The surface covered by the binder was a patch of aromatic side chains and exposed loop backbone, bordered by helices, a strand and several charged residues. It belonged to a bacterial ABC transporter domain-containing protein, and the binder was a helical miniprotein of 75 residues.

Target sequence: MGEVLLAVKSLSAWYSNEKMILSGFSFSLAEHEVAGLIGLNGAGKTTFLKVLSGLLPTFRSEGICFGGSPVDFRDRDFKLCRYTVFAEDNSFSYFTFREYLAYVCAAYGKEVPDVSELIQGFHFEEYTDTLLRELSTGNRKKAFLITAFALKPRLLLLDEPVNGLDFQSTEYLYQQILGYKEHGTVLFSSHILESITMTSDRVFVLEDGKIRQTFESGQIGAADIREALHDENDR

Starting binder: MTEDEKRARELLFSDEELTEEERDFVVRVFDEIAKERLADEEKREELKKLLRELLEKASEKLPEKWKGWFRFLLL

Modelled complex:
């Protein structure tokens, strides 16, 4: 387990109707780690990632540290250290993938890297100059995933990245997630147990707005995770 | 300011809700503005200024899933 990259103490979050979605929990992410976030639909996974991405302002915490320094999720310096791929994203509809990649790299102050291997791995060759609005949902997700792995931020946040991908792209995605530990840290949400067991060094089980259980490396097993999820359903 | 930009601003600053066609037009116009100003670092700062001004109006009139690039542009 590497040094702590992100530590959040006592995180709560809600929407405008004041319904509490995340109910006061602490967590941390290590540098060079793959962390899985699993839970049933409605457990708060997307809300959790929105808070970390600075997209949900209605939250409270007792402290947030990134790289050893106090931060706010909306601070510019923290924004430059992370990138998020959301489960559903219709943004940049009138950009092609190549225009989008150039835009994001410029916004992060980076040169556009060579993405030919990523394009080939996701079988995206035919789509690089097609407007994002003209792509299928699955191919649009590939555009955002390629950009994420090309950008190589210190923290990569992926919301249901496997959902909607064909089998070959899913296998390539697992390879990219596993290999990302060379560059940084990944936190990804999933309701697909295989994605978690194939990739994750640690797993957070999110239930009713709380991290109910954490599985460490060597403790990650499908039966144990299923049991944790079934215990919530019995309540 | 182009005629399309003037029209998109009129739609955003009006009190009326946007139709789907008007929403699509607004998104298209500002995507094209973003692309045009991307290649020039000075113009990127002007674009950030513009988009901060419009973000409040866009977030009221556009679904959250259409506003992703505002979040990146403000880096």
């Amino acid at each position: 387990m590497g040094e702590v990259l992100l530590a959040v103490k006592s995180l709560s979050a809600w929407y405008s109707n004041e319904k509490m979605i995340l109910s006061g929990f602490s967590f941390s992410l290590a540098e060079h780690e793959v962390a899985g976030l699993i839970g049933l639909n409605g457990a708060g996974k997307t809300t959790f990632l929105k808070v970390l991405s600075g997209l949900l302002p209605t939250f409270r915490s007792e402290g947030i540290c990134f790289g050893g320094s106090p931060v706010d999720f909306r601070d510019r310096d923290f924004k430059l250290c992370r990138y998020t791929v959301f489960a559903e994203d219709n943004s940049f509809s009138y950009f092609t993938f190549r225009e989008y990649l150039a835009y994001v790299c410029a916004a992060y102050g980076k040169e556009v890297p060579d993405v030919s291997e990523l394009i080939q791995g996701f079988h995206f060759e035919e789509y690089t100059d097609t407007l994002l609005r003209e792509l299928s949902t699955g191919n649009r997700k590939k555009a955002f995933l390629i950009t994420a792995f090309a950008l190589k931020p210190r923290l990569l946040l992926l919301d249901e990245p496997v959902n909607g991908l064909d089998f070959q792209s899913t296998e390539y995605l697992y390879q990219q997630i596993l290999g990302y530990k060379e560059h940084g840290t990944v936190l990804f949400s999933s309701h697909i147990l295989e994605s978690i067991t194939m990739t994750s060094d640690r797993v957070f089980v999110l239930e009713d707005g709380k991290i109910r259980q954490t599985f460490e490396s060597g403790q990650i097993g499908a039966a144990d995770i299923r049991e944790a999820l079934h215990d919530e359903n019995d309540r | 300011m182009t005629e399309d930009e003037k029209r998109a601003r009129e739609l955003l600053f009006s009190d009326e809700e946007l139709t789907e066609e008007e929403r699509d037009f607004v998104v298209r116009v500002f995507d094209e503005i973003a692309k045009e100003r991307l290649a020039d670092e000075e113009k990127r700062e002007e674009l950030k200024k513009l988009l901060r001004e419009l973000l409040e109006k866009a977030s009221e009139k556009l679904p959250e899933k259409w506003k992703g690039w505002f979040r990146f542009l403000l880096l």

All structures and binding outcomes here came from prediction, not from experiment. At the outset, binder helix 2 lay against target Tyr94 and Phe95, while helix 4 and the tail reached target Tyr83, Phe92 and Tyr108. Each trial was compared with the parent, the best design up to that point.

Trial 1 combined S59Y, K65Y and R71Q, and predicted binding improved. Binder Arg71 had only grazed the target, whereas Gln71 rested against target Tyr83 and hydrogen-bonded to the Thr84 backbone. Binder Tyr59 made glancing contacts, and Tyr65 gave up a salt bridge to target Glu88. The pose also shifted, and no single mutation could be credited. This variant became the parent.

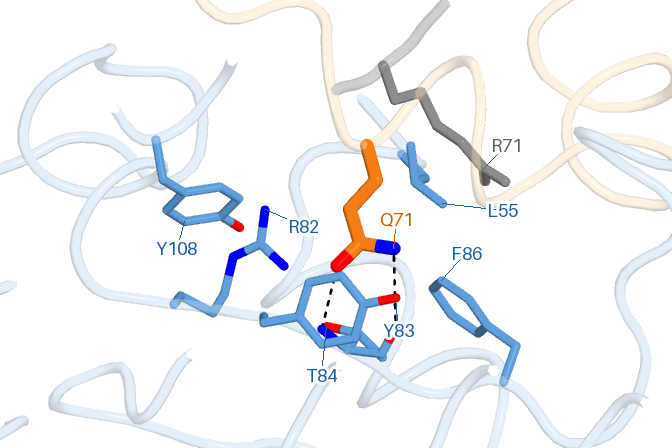
R71Q near target Tyr83, Thr84 and Phe86, with the old side chain gray, the new one orange and target residues blue. The close-ups each come from a single predicted structure, whose polar contacts are dashed; only those that persist from model to model count as bonds in the text.

When W69F was introduced in trial 2, the modelled complex was about as tight as before. Either ring leaned on target Phe92, suggesting that the smaller one sufficed. The parent was kept.

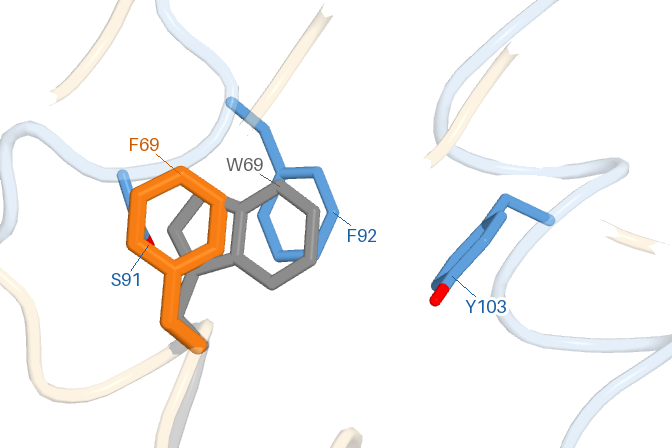
W69F beside target Ser91, Phe92 and Tyr103.

In trial 3, the D31N mutant looked like an improvement in predicted binding. Binder Asp31 had hydrogen-bonded to the backbone of target Ser93 and Tyr94; Asn31 kept those bonds and added one to target Ser91. An amide can donate hydrogen bonds as well as accept them, which probably suited this loop. D31N was carried forward.

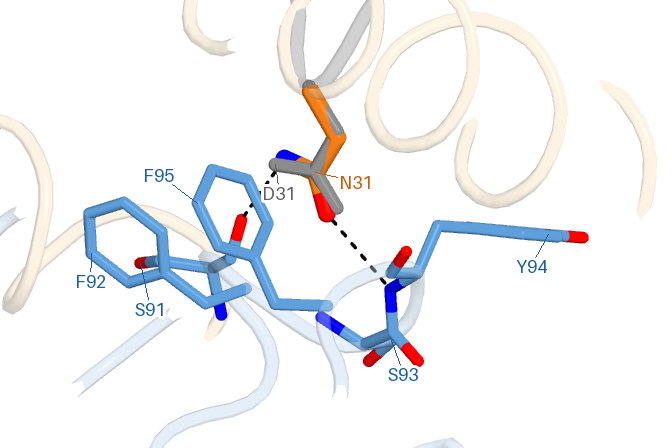
D31N against the target loop from Ser91 to Phe95.

What W66Y did to computed binding in trial 4 was leave it essentially unchanged. Both rings merely brushed target Ser91, so little seemed to be at stake. The parent stayed.

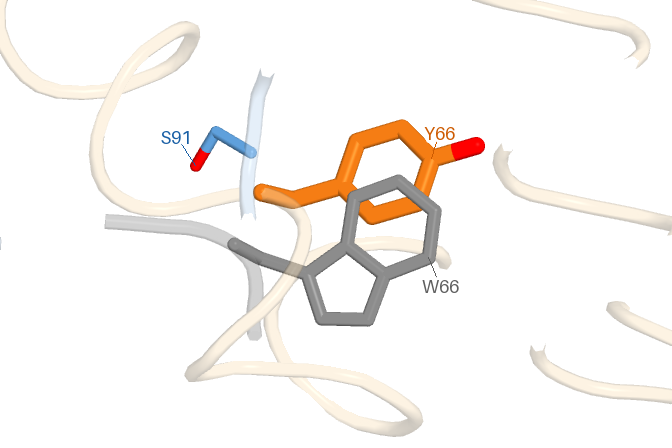
W66Y next to target Ser91.

For the R28E, E60D, Q71H and F72Y variant of trial 5, predicted affinity declined sharply. No reliable pose emerged, so the new contacts were unknown. In the parent, which was retained, binder Phe72 nestled among target Tyr83, Phe92, Val104 and Tyr108. An added hydroxyl may have fitted poorly there, though the other mutations could also have been responsible.

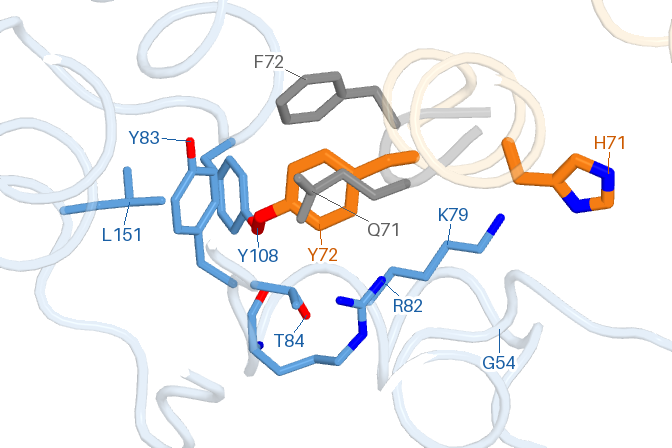
F72Y and Q71H with target Arg82, Tyr83, Thr84 and Tyr108.

After R28F, K35Q, L74Q and L75V in trial 6, the expected affinity was much lower. Binder Gln35 replaced a salt bridge to target Glu99 with a hydrogen bond, and the shorter binder Val75 no longer reached target Lys79 or Tyr108. Either loss might have mattered, and the set was dropped.

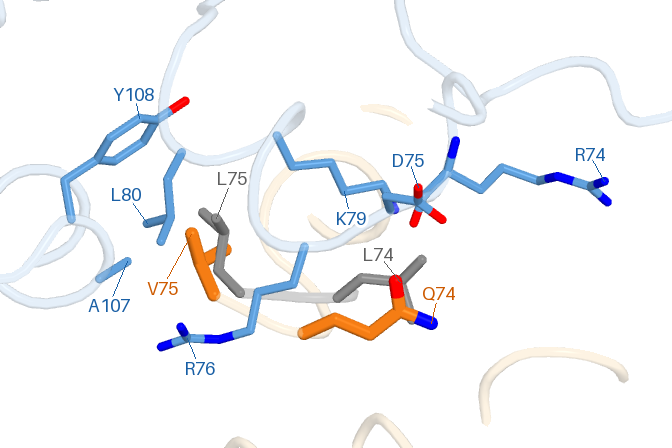
L75V and L74Q near target Arg76, Lys79, Leu80 and Tyr108.

Trial 7 paired R37I with Y65K, and predicted binding improved. Binder position 37 made no lasting target contact in either form. The restored Lys65 lay against target Glu88 and formed a backbone hydrogen bond with Asn90. A positive charge plausibly suited that acidic stretch, although it was not tested alone. Both mutations entered the parent.

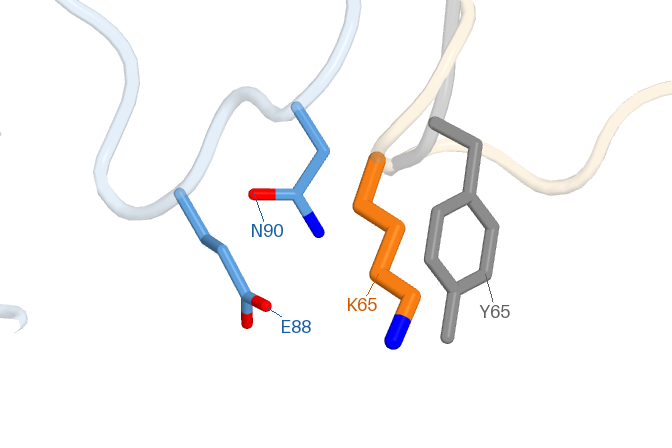
Y65K beside target Glu88 and Asn90.

When R28Y, F72D and L73E were introduced in trial 8, the complex was predicted to be far weaker. The binder could not be placed with confidence. One likely cause was the cost of burying a carboxylate in the hydrophobic pocket that binder Phe72 had filled. The parent stood.

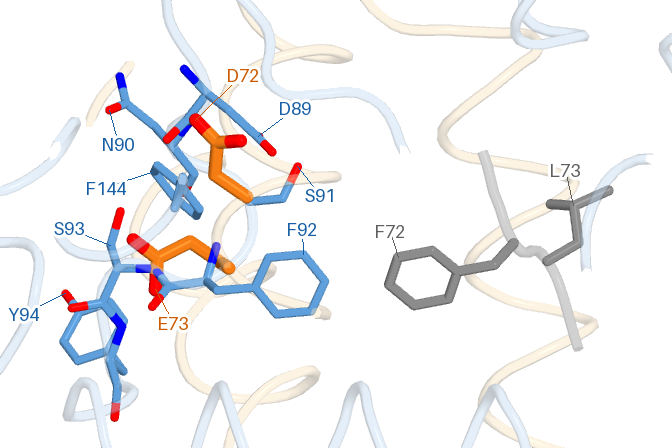
F72D and L73E, laid onto the parent's pose, with target Asp89 through Phe95.

In trial 9, the D24V mutant looked like a long step backward in predicted binding. Binder Asp24 had formed a hydrogen bond to target Tyr94 and a salt bridge to Arg133. Valine could do neither, and binder Asn31 also lost its bonds to target Ser91 and Ser93. The aspartate, which apparently helped anchor helix 2, was retained.

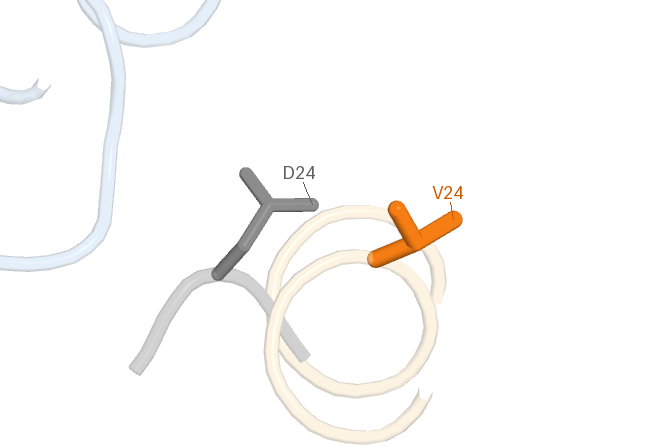
D24V, with the parent binder laid onto the variant's pose.

What R28Y, K35R, W66Y and W69F did to modelled binding in trial 10 was strengthen it. The new side chains largely preserved old contacts, with binder Tyr28 against target Tyr94 and binder Arg35 paired with target Glu99. The tail's backbone gained hydrogen bonds to target Arg76 and Lys79. W66Y and W69F had each been neutral in earlier parents, but the contacts did not single out a cause. All four were carried forward.

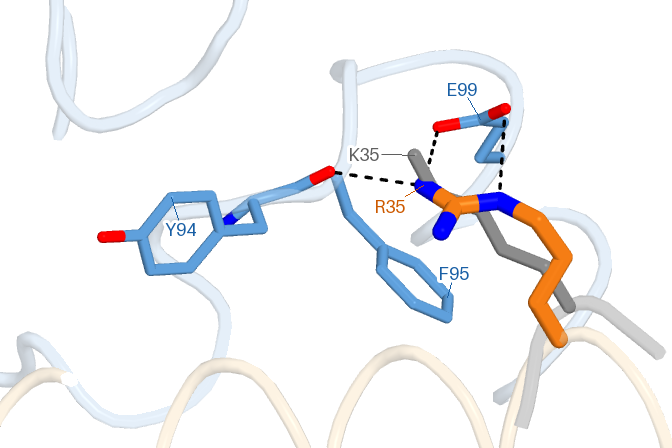
K35R with target Tyr94, Phe95 and Glu99.

For the N31D, E64Q and L75S variant of trial 11, computed affinity declined. Binder Asp31 lacked the bond to target Ser91, in keeping with trial 3. Binder Gln64 traded a salt bridge with target Lys50 for a hydrogen bond, and Ser75 left the hydrophobic patch at target Leu80, Ala107 and Tyr108. Each may have contributed, and none was kept.

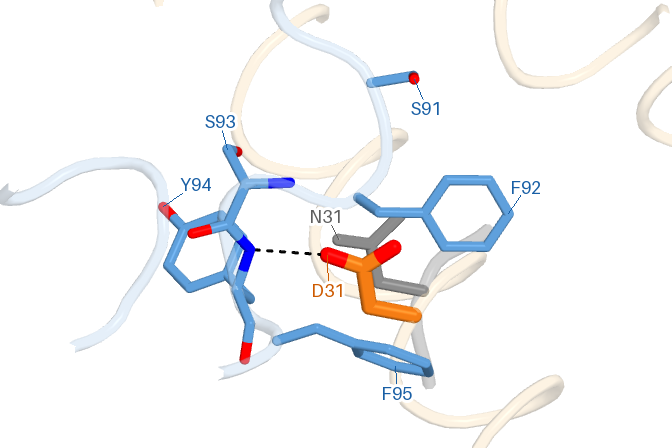
N31D beside target Ser91, Ser93 and Tyr94.

After Y66T, F69S, F70M and L73Y in trial 12, predicted affinity was far lower. Binder Tyr73 took over the contacts of Phe69 with target Ser91, Phe92 and Tyr103, while binder Met70 lost target Leu55 and binder Gln71 lost its bond to target Thr84. Helix 4 seemed to have settled less favorably, and the parent remained.

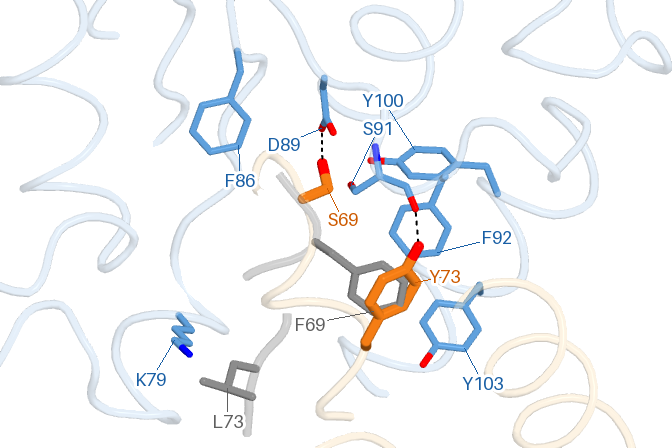
F69S and L73Y near target Asp89, Ser91, Phe92 and Tyr103.

Trial 13 brought together R35K, Q71M and L73F, and predicted binding worsened. Binder Lys35 kept the arginine's contacts, but Met71 touched the target strand without hydrogen-bonding to it, and Phe73 lost a backbone bond to target Lys79. The missing polar contacts were a plausible explanation. The variant was set aside.

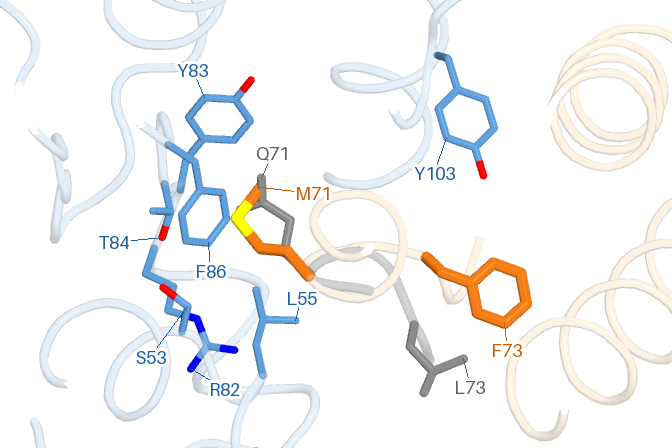
Q71M and L73F with target Arg82, Tyr83, Thr84 and Tyr103.

When V27M, Y28A, L51I and F69Y were introduced in trial 14, the modelled complex was much weaker. Binder Tyr69 lost contact with target Tyr103 and a backbone bond to Ser91, while binder Ala28 offered target Tyr94 a smaller surface. These changes did not clearly account for so large a decline. The parent was unchanged.

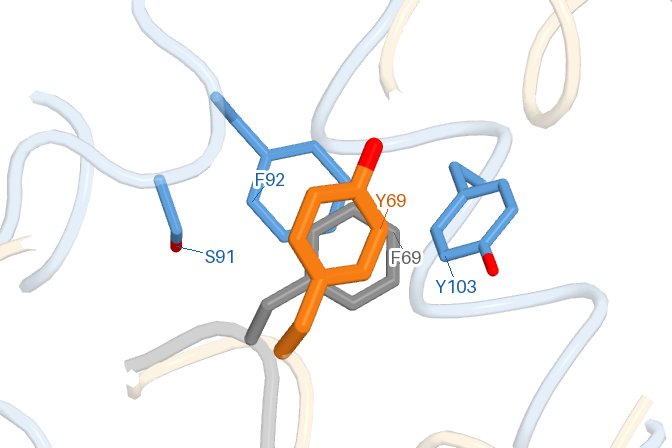
F69Y among target Ser91, Phe92 and Tyr103.

In trial 15, the Y28G, Y66F, Q71I and L75Y mutant looked like a major setback for predicted binding. Binder Ile71 let go of the target strand, Gly28 scarcely reached target Tyr94, and Tyr75 lost target Leu80 and Tyr108. Glycine may also have loosened helix 2, since binder Asp24 lost its hold on target Tyr94. Nothing was carried forward.

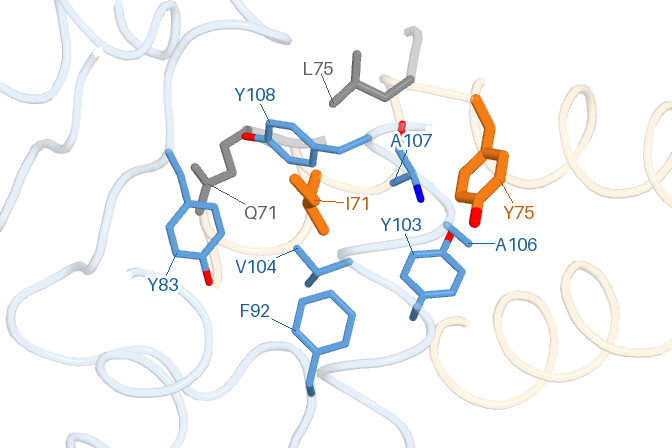
Q71I and L75Y near target Tyr83, Ala107 and Tyr108.

What N31M and Q71T did to expected binding in trial 16 was weaken it greatly. Binder Met31 still touched the target loop's aromatic rings but made no bonds to its backbone, and Thr71 seemed too short to bond to the strand. With both amides gone, their separate shares were unclear. The parent was kept.

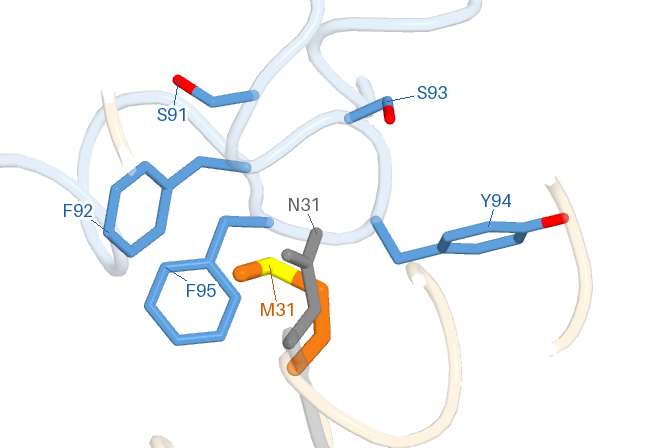
N31M against target Phe92, Tyr94 and Phe95.

For the Q71S variant of trial 17, predicted affinity declined. Binder Ser71 touched target Leu55 and Phe86 and bonded through its backbone to target Arg82, but lost Tyr83 and Thr84. This single mutation suggested that glutamine's reach mattered as well as its polarity.

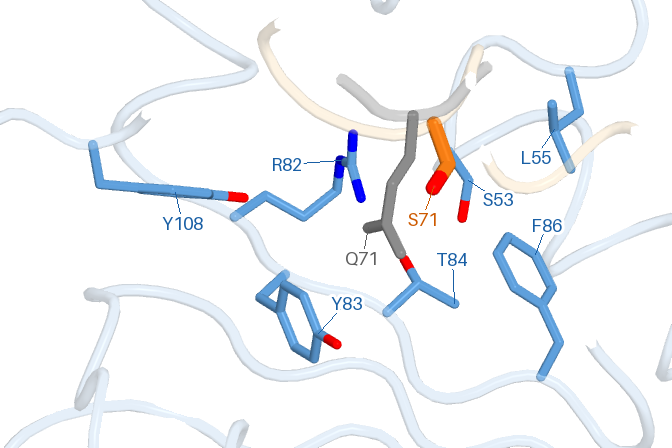
Q71S with target Leu55, Arg82, Tyr83, Thr84 and Phe86.

The best design was therefore that of trial 10, which had a confidently modelled interface and was predicted to bind far better than the start. Its net mutations were R28Y, D31N, K35R, R37I, S59Y, W66Y, W69F and R71Q.

Final binder: MTEDEKRARELLFSDEELTEEERDFVVYVFNEIAREILADEEKREELKKLLRELLEKAYEKLPEKYKGFFQFLLL

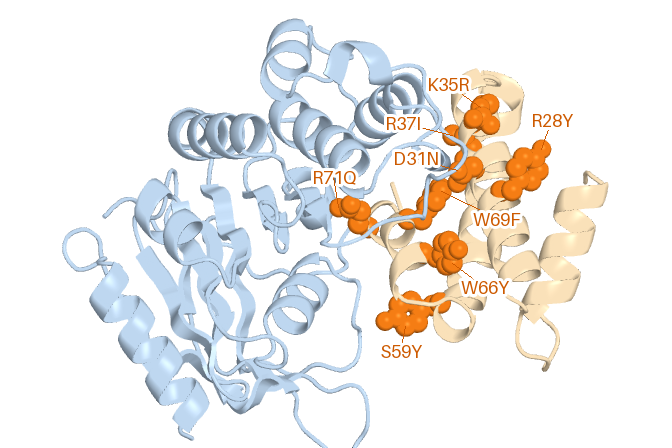
The final complex, with the target pale blue, the binder pale orange and side chains that differ from the start as orange spheres.

Overall, the predictions favored polar groups that matched the target's exposed backbone and charges. Single mutations gave the clearest evidence: binder Asp24 for target Tyr94 and Arg133, binder Asn31 for the target loop around Ser93, and binder Gln71 for the target strand at Thr84.

Combined mutations suggested, less firmly, phenylalanine at binder position 72 for the aromatic pocket, leucine at 75 for the neighboring hydrophobic patch, a large side chain at 28, and positive charges at 35 and 65 near target Glu99 and Glu88. Binder position 69 accepted tryptophan or phenylalanine, and 66 tryptophan or tyrosine. The predictions disfavored variants that removed the charge at 24, replaced the amide at 31 or 71, or put hydroxyl or acidic groups at 69, 72 or 75.